# Mutating a minibinder against a bacterial DNA polymerase

The target was a bacterial DNA polymerase, possibly a single domain of it.

Target sequence: MTKPIVWVHGDCLSPYNPGLQKYPDAPAIWVWDEALIDEWQLSLKRVTFIYECLLELPVVIRRGDVAQEILAFAREHDGNLVVTANSPSPRFDDICNQIEGFIAVETLEVEPFFDYDGYIDLKRFSRYWKVAQNYVFE

Starting binder sequence: GLREEIDNLEIEYEYLVKIGKIKSHKIFYVLIPARNSIDYLIESNIIDKEDIEAIEDMIKKVKEYFKKLLN

Backbone model:
Amino acid sequence: MTKPIVWVHGDCLSPYNPGLQKYPDAPAIWVWDEALIDEWQLSLKRVTFIYECLLELPVVIRRGDVAQEILAFAREHDGNLVVTANSPSPRFDDICNQIEGFIAVETLEVEPFFDYDGYIDLKRFSRYWKVAQNYVFE
Amino acid sequence: GLREEIDNLEIEYEYLVKIGKIKSHKIFYVLIPARNSIDYLIESNIIDKEDIEAIEDMIKKVKEYFKKLLN
Repeated sequence: MTKPIVWVHGDCLSPYNPGLQKYPDAPAIWVWDEALIDEWQLSLKRVTFIYECLLELPVVIRRGDVAQEILAFAREHDGNLVVTANSPSPRFDDICNQIEGFIAVETLEVEPFFDYDGYIDLKRFSRYWKVAQNYVFE
Repeated sequence: GLREEIDNLEIEYEYLVKIGKIKSHKIFYVLIPARNSIDYLIESNIIDKEDIEAIEDMIKKVKEYFKKLLN
């Protein structure tokens, strides 16, 4: 029996998060990445913005090592599947690899509501923007 | 620079959604990928001129769009 938990991260801070939509009754978690905080890579303005977004999402807020906090959260809820929105970030891949050593991870595509069927490659933002700009302003 | 400008646009966008000036979350579909591209370039120590120019163009057009909504 699949018992999912949802990991919400900074690359999909939206009520339209595909994990939250696919499993609306599943426990969901946000983790403040302690490494990013310790390295001062999150400005106060961005922390405030993220926190305000999180108040409107059904997530439990933790702080620490992201993979370890997610694994602990899954154990608390007897979860056997971590569901999360895909991200092009190498840090996201590293975290997923750490989790996959213990619990299966299902990565979901964030589907735009326009005709762009590609996964966003970080080396290809210019190609993505060329198409996306025709759809996002109305 | 660019990272800070994107952060400011994310904040302004959410405010405009909150007060009803924007009805959808479409702008997130460009702001988040742009921020992730910048973060990737920084982590990888790569300079990609085409991506940087596209991010700068995105910032300009989003700012113009927000200005139109406030007028």

Every structure and binding outcome described here was computed rather than measured.

## Trial 1: K26I/D57G

Binder Lys26 lay against target Phe113, Val136 and Glu138, while binder Asp57 hydrogen-bonded to target Trp129. K26I/D57G was predicted to weaken binding, so the starting design remained the parent sequence. No reliable pose emerged, but glycine cannot make that side-chain bond and may also have loosened helix 3.

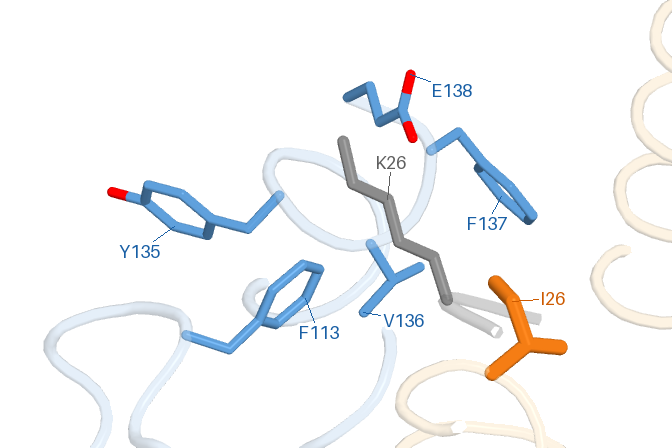
K26I near target Phe113, Val136 and Glu138, with the old side chain gray, the new one orange and target residues blue. These views use one predicted model apiece and draw its polar contacts as dashes; the text counts only contacts that most of the models share.

## Trial 2: Y29F/E43D/D57F

Binder Tyr29 contacted target Val110, Phe113 and Tyr128, Glu43 grazed target Pro90 and Arg91, and Asp57 bonded to target Trp129. Relative to the parent sequence, Y29F/E43D/D57F seemed in the model to disfavor complex formation and was dropped. Its placement was uncertain, though losing Asp57 was again a possible cause.

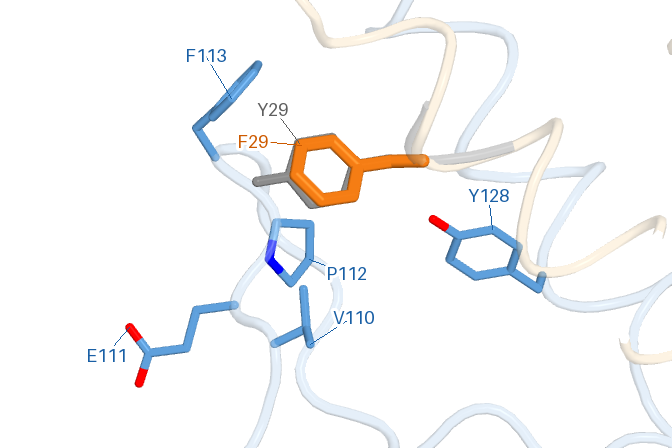
Y29F laid onto the earlier pose, beside target Val110, Phe113 and Tyr128.

## Trial 3: I27L/P33K/E43F

Binder Ile27 touched target Val136 and Phe137, Pro33 met target Ile120, Phe125 and Tyr128, and Glu43 skimmed target Pro90 and Arg91. Our model estimated that I27L/P33K/E43F did not appreciably change binding, and the parent sequence stayed. Lys33 bonded to the target's Leu122 backbone, but binder Ser37 stopped doing so and Leu27 lost target Phe137, so gains and losses may have cancelled.

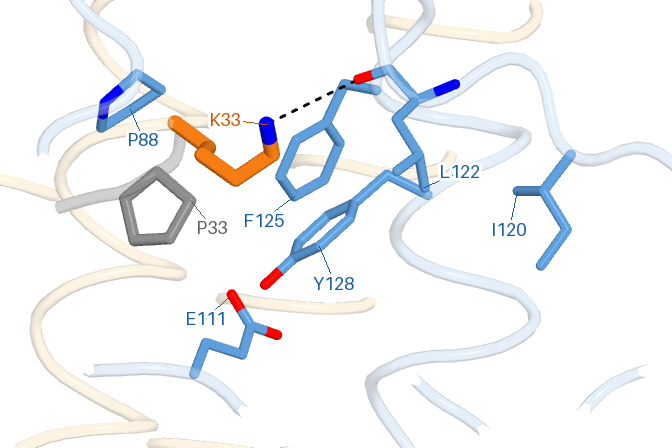
P33K among target Pro88, Leu122, Phe125 and Tyr128.

## Trial 4: K26R/Y65F

Binder Lys26 rested on target Phe113, Val136 and Glu138, and Tyr65 on target Phe137. Predicted affinity for K26R/Y65F was essentially unaltered, and neither mutation was kept. Arg26 added a salt bridge to target Glu138 and Phe65 retained its packing, while binder Arg35 lost its bridge to target Asp11. Both conservative swaps appeared tolerated.

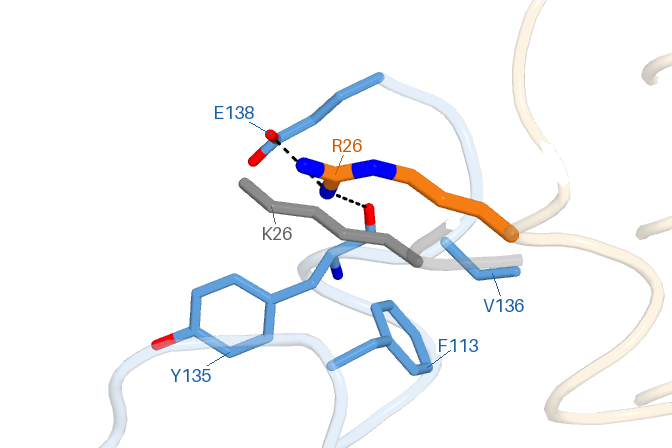
K26R beside target Phe113, Tyr135, Val136 and Glu138.

## Trial 5: E14L/E43F/D51E

Binder Glu14 touched target Phe49 near the like-charged Glu56, Glu43 brushed target Pro90 and Arg91, and Asp51 hydrogen-bonded to target Phe125 and Ser126. For E14L/E43F/D51E, the predicted consequence was much better binding, and this became the parent sequence.

Leu14 packed against target Phe49 and Glu52, and Phe43 against target Trp40. The longer Glu51 preserved the hydrogen bonds and formed a salt bridge with target Arg124. Relief of charge repulsion and the added bridge plausibly helped, although no mutation was tested alone.

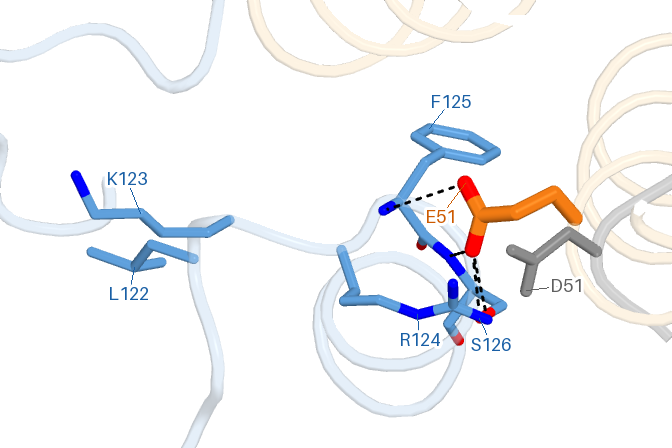
D51E with target Arg124, Phe125 and Ser126.

## Trial 6: D7W/P33E/A34L

Binder Asp7 bonded to target Ser43 and paired with target Arg46, while Pro33 and Ala34 both lay on target Phe125. With D7W/P33E/A34L, computed binding went down sharply, and the variant was discarded. The binder shifted, putting Trp7 against target Trp40 and Ile50, and Glu33 left target Phe125. Replacing a small polar anchor with a bulky ring may have forced the move.

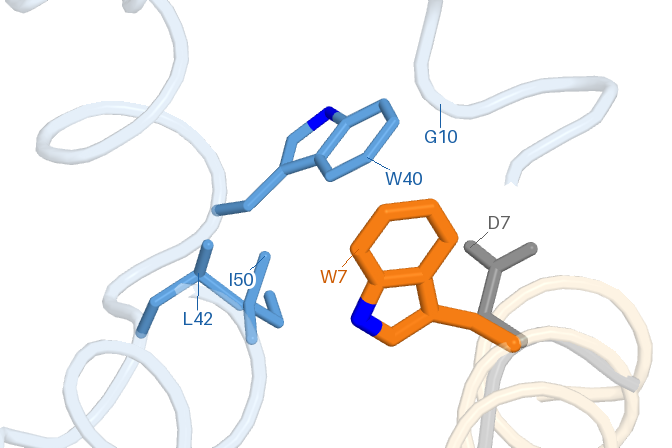
D7W near target Trp40 and Ile50, with the old binder laid onto the new pose.

## Trial 7: F28V/E51W

Binder Phe28 contacted target Leu13, Ser14, Phe49 and Cys53, and Glu51 held target Arg124, Phe125 and Ser126. F28V/E51W was predicted to weaken binding greatly and was not retained. There was no dependable structure to inspect, but tryptophan probably could not replace the carboxylate's salt bridge and hydrogen bonds.

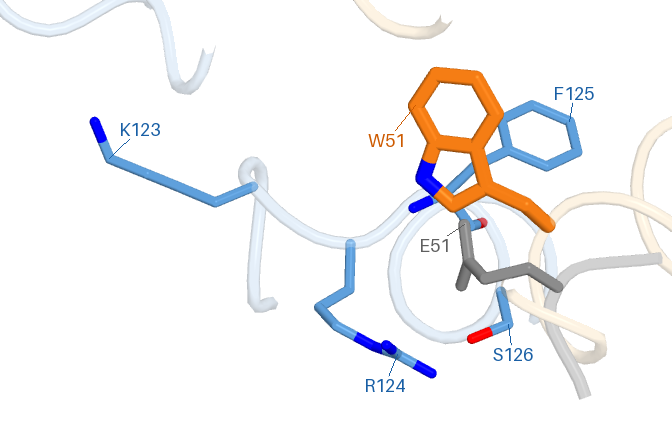
E51W laid onto the earlier pose, beside target Arg124, Phe125 and Ser126.

## Trial 8: K18L/D57Y/K61R

Binder Lys18 paired with target Glu52, Asp57 bonded to target Trp129, and Lys61 contacted target Trp129, Gln133 and Phe137. Compared with the parent sequence, K18L/D57Y/K61R seemed to strongly disfavor the modelled complex and was dropped. Arg61 kept the lysine's contacts, but Leu18 found no stable partner and Tyr57 merely leaned on the tryptophan. The lost salt bridge and hydrogen bond were the likelier causes.

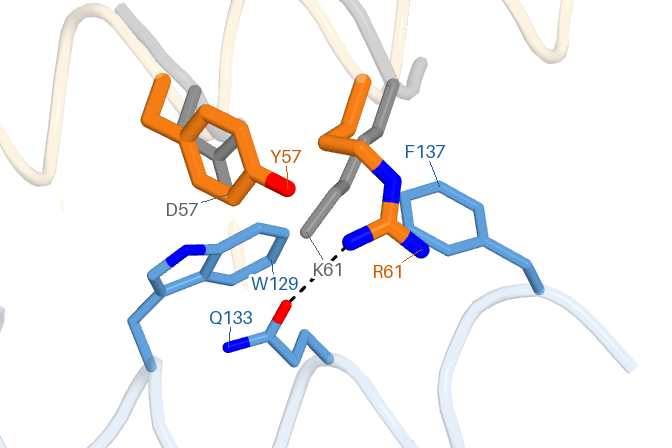
K61R and D57Y against target Trp129, Gln133 and Phe137.

## Trial 9: E10L/F43Y

Binder Glu10 sat against target Phe49, and Phe43 against target Trp40. Our model estimated that E10L/F43Y diminished binding, so the parent sequence stood. Leu10 kept its contact, but Tyr43 had no consistent partner, and binder Arg3 and Arg35 lost hydrogen bonds to the target backbone. Those losses may together explain the decline.

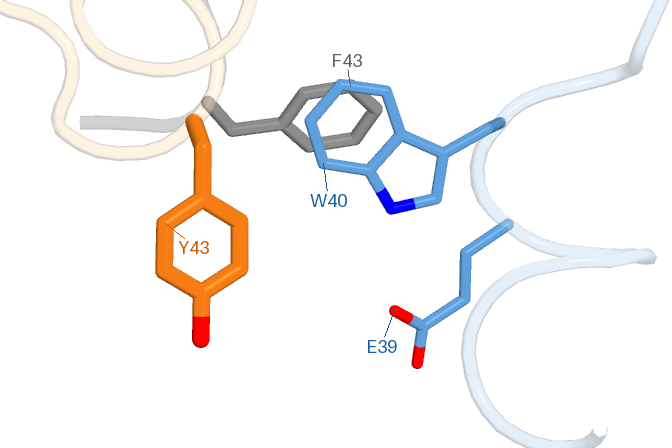
F43Y near target Glu39 and Trp40.

## Trial 10: R35M/M58A

Binder Arg35 bonded to the target's Gly10 backbone but pressed against the like-charged Arg46, while Met58 touched target Phe125 and Trp129. Predicted affinity for R35M/M58A was improved, and both mutations were carried forward.

Met35 packed against target Arg46, Phe49 and Ile50, and Ala58 still met both aromatic rings. Binder Glu10 also gained a salt bridge to target Arg46. Placing a neutral, flexible side chain beside that arginine probably relieved repulsion, though Ala58 may have contributed.

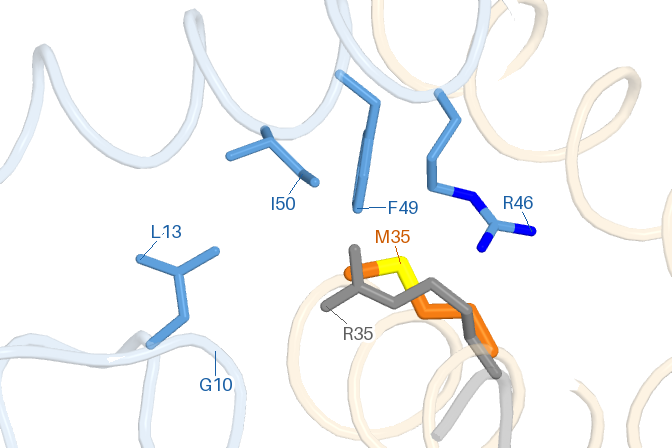
R35M among target Gly10, Arg46, Phe49 and Ile50.

## Trial 11: E50D/A54L

Binder Glu50 formed a salt bridge with target Arg124, and Ala54 nestled against target Phe125 and Ser126. The computed consequence of E50D/A54L was worse binding, and the pair was set aside. The shorter Asp50 lost the bridge, Leu54 met target Ser126 and Trp129, and binder Glu51 lost packing. Reduced reach and added bulk may both have disturbed this patch.

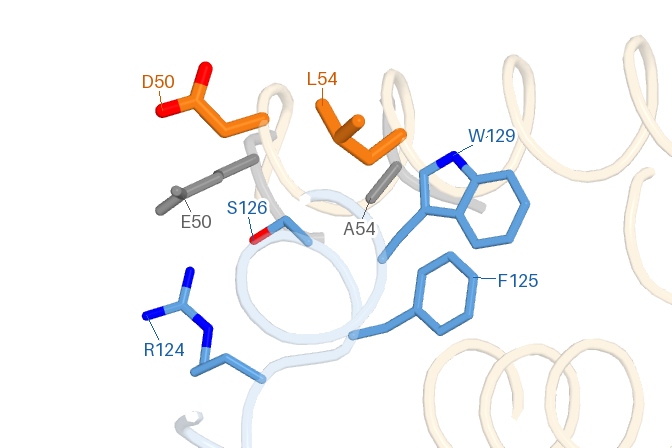
A54L and E50D beside target Arg124, Phe125, Ser126 and Trp129.

## Trial 12: V30I/F43L/A54P

Binder Val30 touched target Trp129 and Val136, Phe43 met target Trp40, and Ala54 lay on target Phe125 and Ser126. With V30I/F43L/A54P, predicted binding fell steeply, and none was kept. All three positions retained their partners, so their contacts did not explain the fall. Proline may have strained helix 3, and elsewhere binder Asp7 lost its bridge to target Arg46.

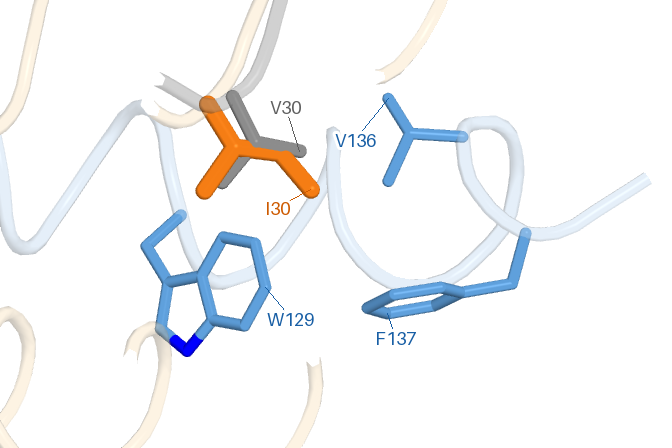
V30I with target Trp129, Val136 and Phe137.

## Trial 13: I27W/V62I

Binder Ile27 and Val62 both rested on target Phe137. I27W/V62I was predicted to have little effect on binding, leaving the parent sequence in place. Trp27 additionally reached target Val136, whereas Ile62 only grazed the phenylalanine, perhaps an even trade.

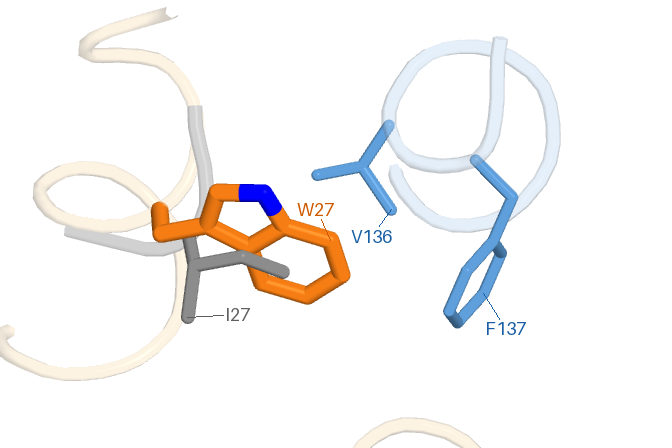
I27W beside target Val136 and Phe137.

## Trial 14: I27Y/E51P

Binder Ile27 contacted target Phe137, and Glu51 bonded to target Arg124, Phe125 and Ser126. Relative to the parent sequence, I27Y/E51P seemed in the model to strongly disfavor complex formation and was rejected. The binder could not be placed with confidence. Since position 27 had accommodated tryptophan, replacing Glu51 with proline was the more plausible cause.

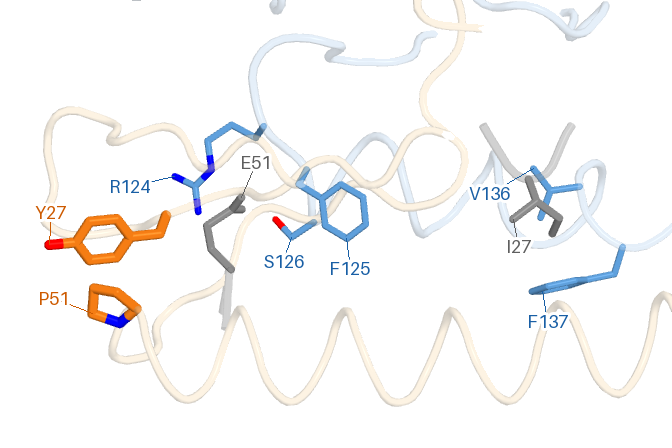
E51P and I27Y laid onto the earlier pose, near target Arg124, Ser126 and Phe137.

## Trial 15: F28K/P33K

Binder Phe28 lay against target Phe49 and Cys53, and Pro33 against target Phe125 and Tyr128. Our model estimated that F28K/P33K boosted binding, and it became the parent sequence.

Both lysines preserved that packing, while Lys28 added a salt bridge to target Glu56 and Lys33 bonded to the target's Leu122 backbone. Lysine probably suited these sites by combining a nonpolar stem with a charged tip. P33K had brought no net gain alongside other mutations in trial 3, so its share remained unclear.

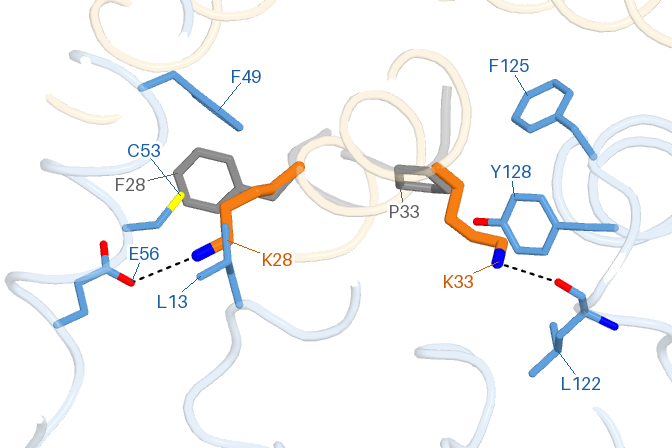
F28K and P33K with target Phe49, Glu56, Leu122 and Phe125.

## Trial 16: F43E/A58I

Binder Phe43 touched target Trp40, and Ala58 touched target Phe125 and Trp129. Predicted affinity for F43E/A58I was about the same, and the pair was not adopted. Both positions kept their partners, and Glu43 added a hydrogen bond to target Ser89 and a salt bridge to target Arg91. Losing the bridge between binder Asp39 and target Arg46 may have offset these gains.

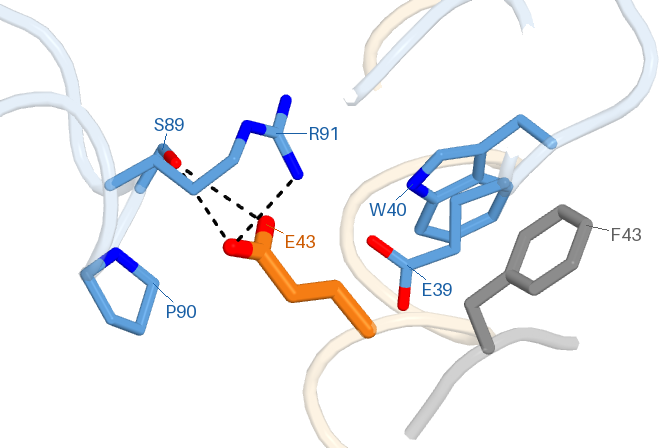
F43E near target Trp40, Ser89, Pro90 and Arg91.

## The final design and what this target wants

The best design came from trial 15 and carried E14L/F28K/P33K/R35M/E43F/D51E/M58A. It was predicted to bind far better than the start, with a confidently modelled interface.

Final binder sequence: GLREEIDNLEIEYLYLVKIGKIKSHKIKYVLIKAMNSIDYLIFSNIIDKEEIEAIEDAIKKVKEYFKKLLN

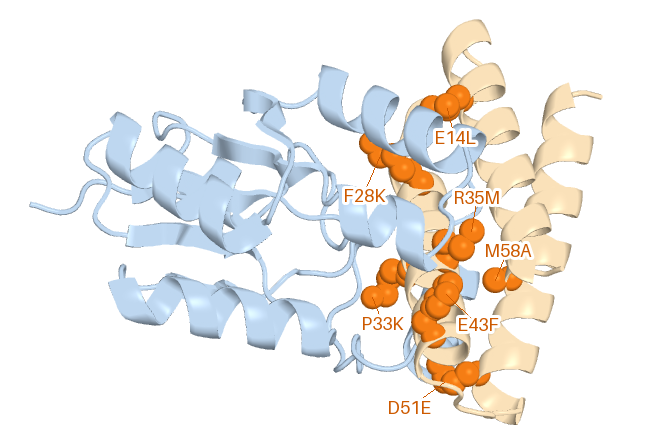
The final complex, with the target pale blue, the binder pale orange and side chains that differ from the start as orange spheres.

The predictions favored nonpolar packing on the target's aromatic residues: binder Leu14 and Ile32 on Phe49, binder Ala34, Ala54 and Ile55 on Phe125, binder Val30 on Trp129, and binder Ile27, Val62 and Tyr65 on Phe137.

Around these, they favored complementary charge. Binder Asp7 and Glu10 faced target Arg46, with neutral Met35 alongside, binder Glu50 and Glu51 faced target Arg124, and binder Lys28 faced target Glu56. Hydrogen bonds linked binder Glu51 to target Ser126, binder Lys33 to the target's Leu122 backbone, and binder Asp57 to target Trp129. Binder positions 27, 43 and 58 allowed some variety.

Because mutations always came in groups, the cautions are inferences. The predictions argued against putting like charges beside target Arg46 or Glu56, removing the binder's carboxylates at 7, 51 or 57, and introducing bulk or proline at binder position 54.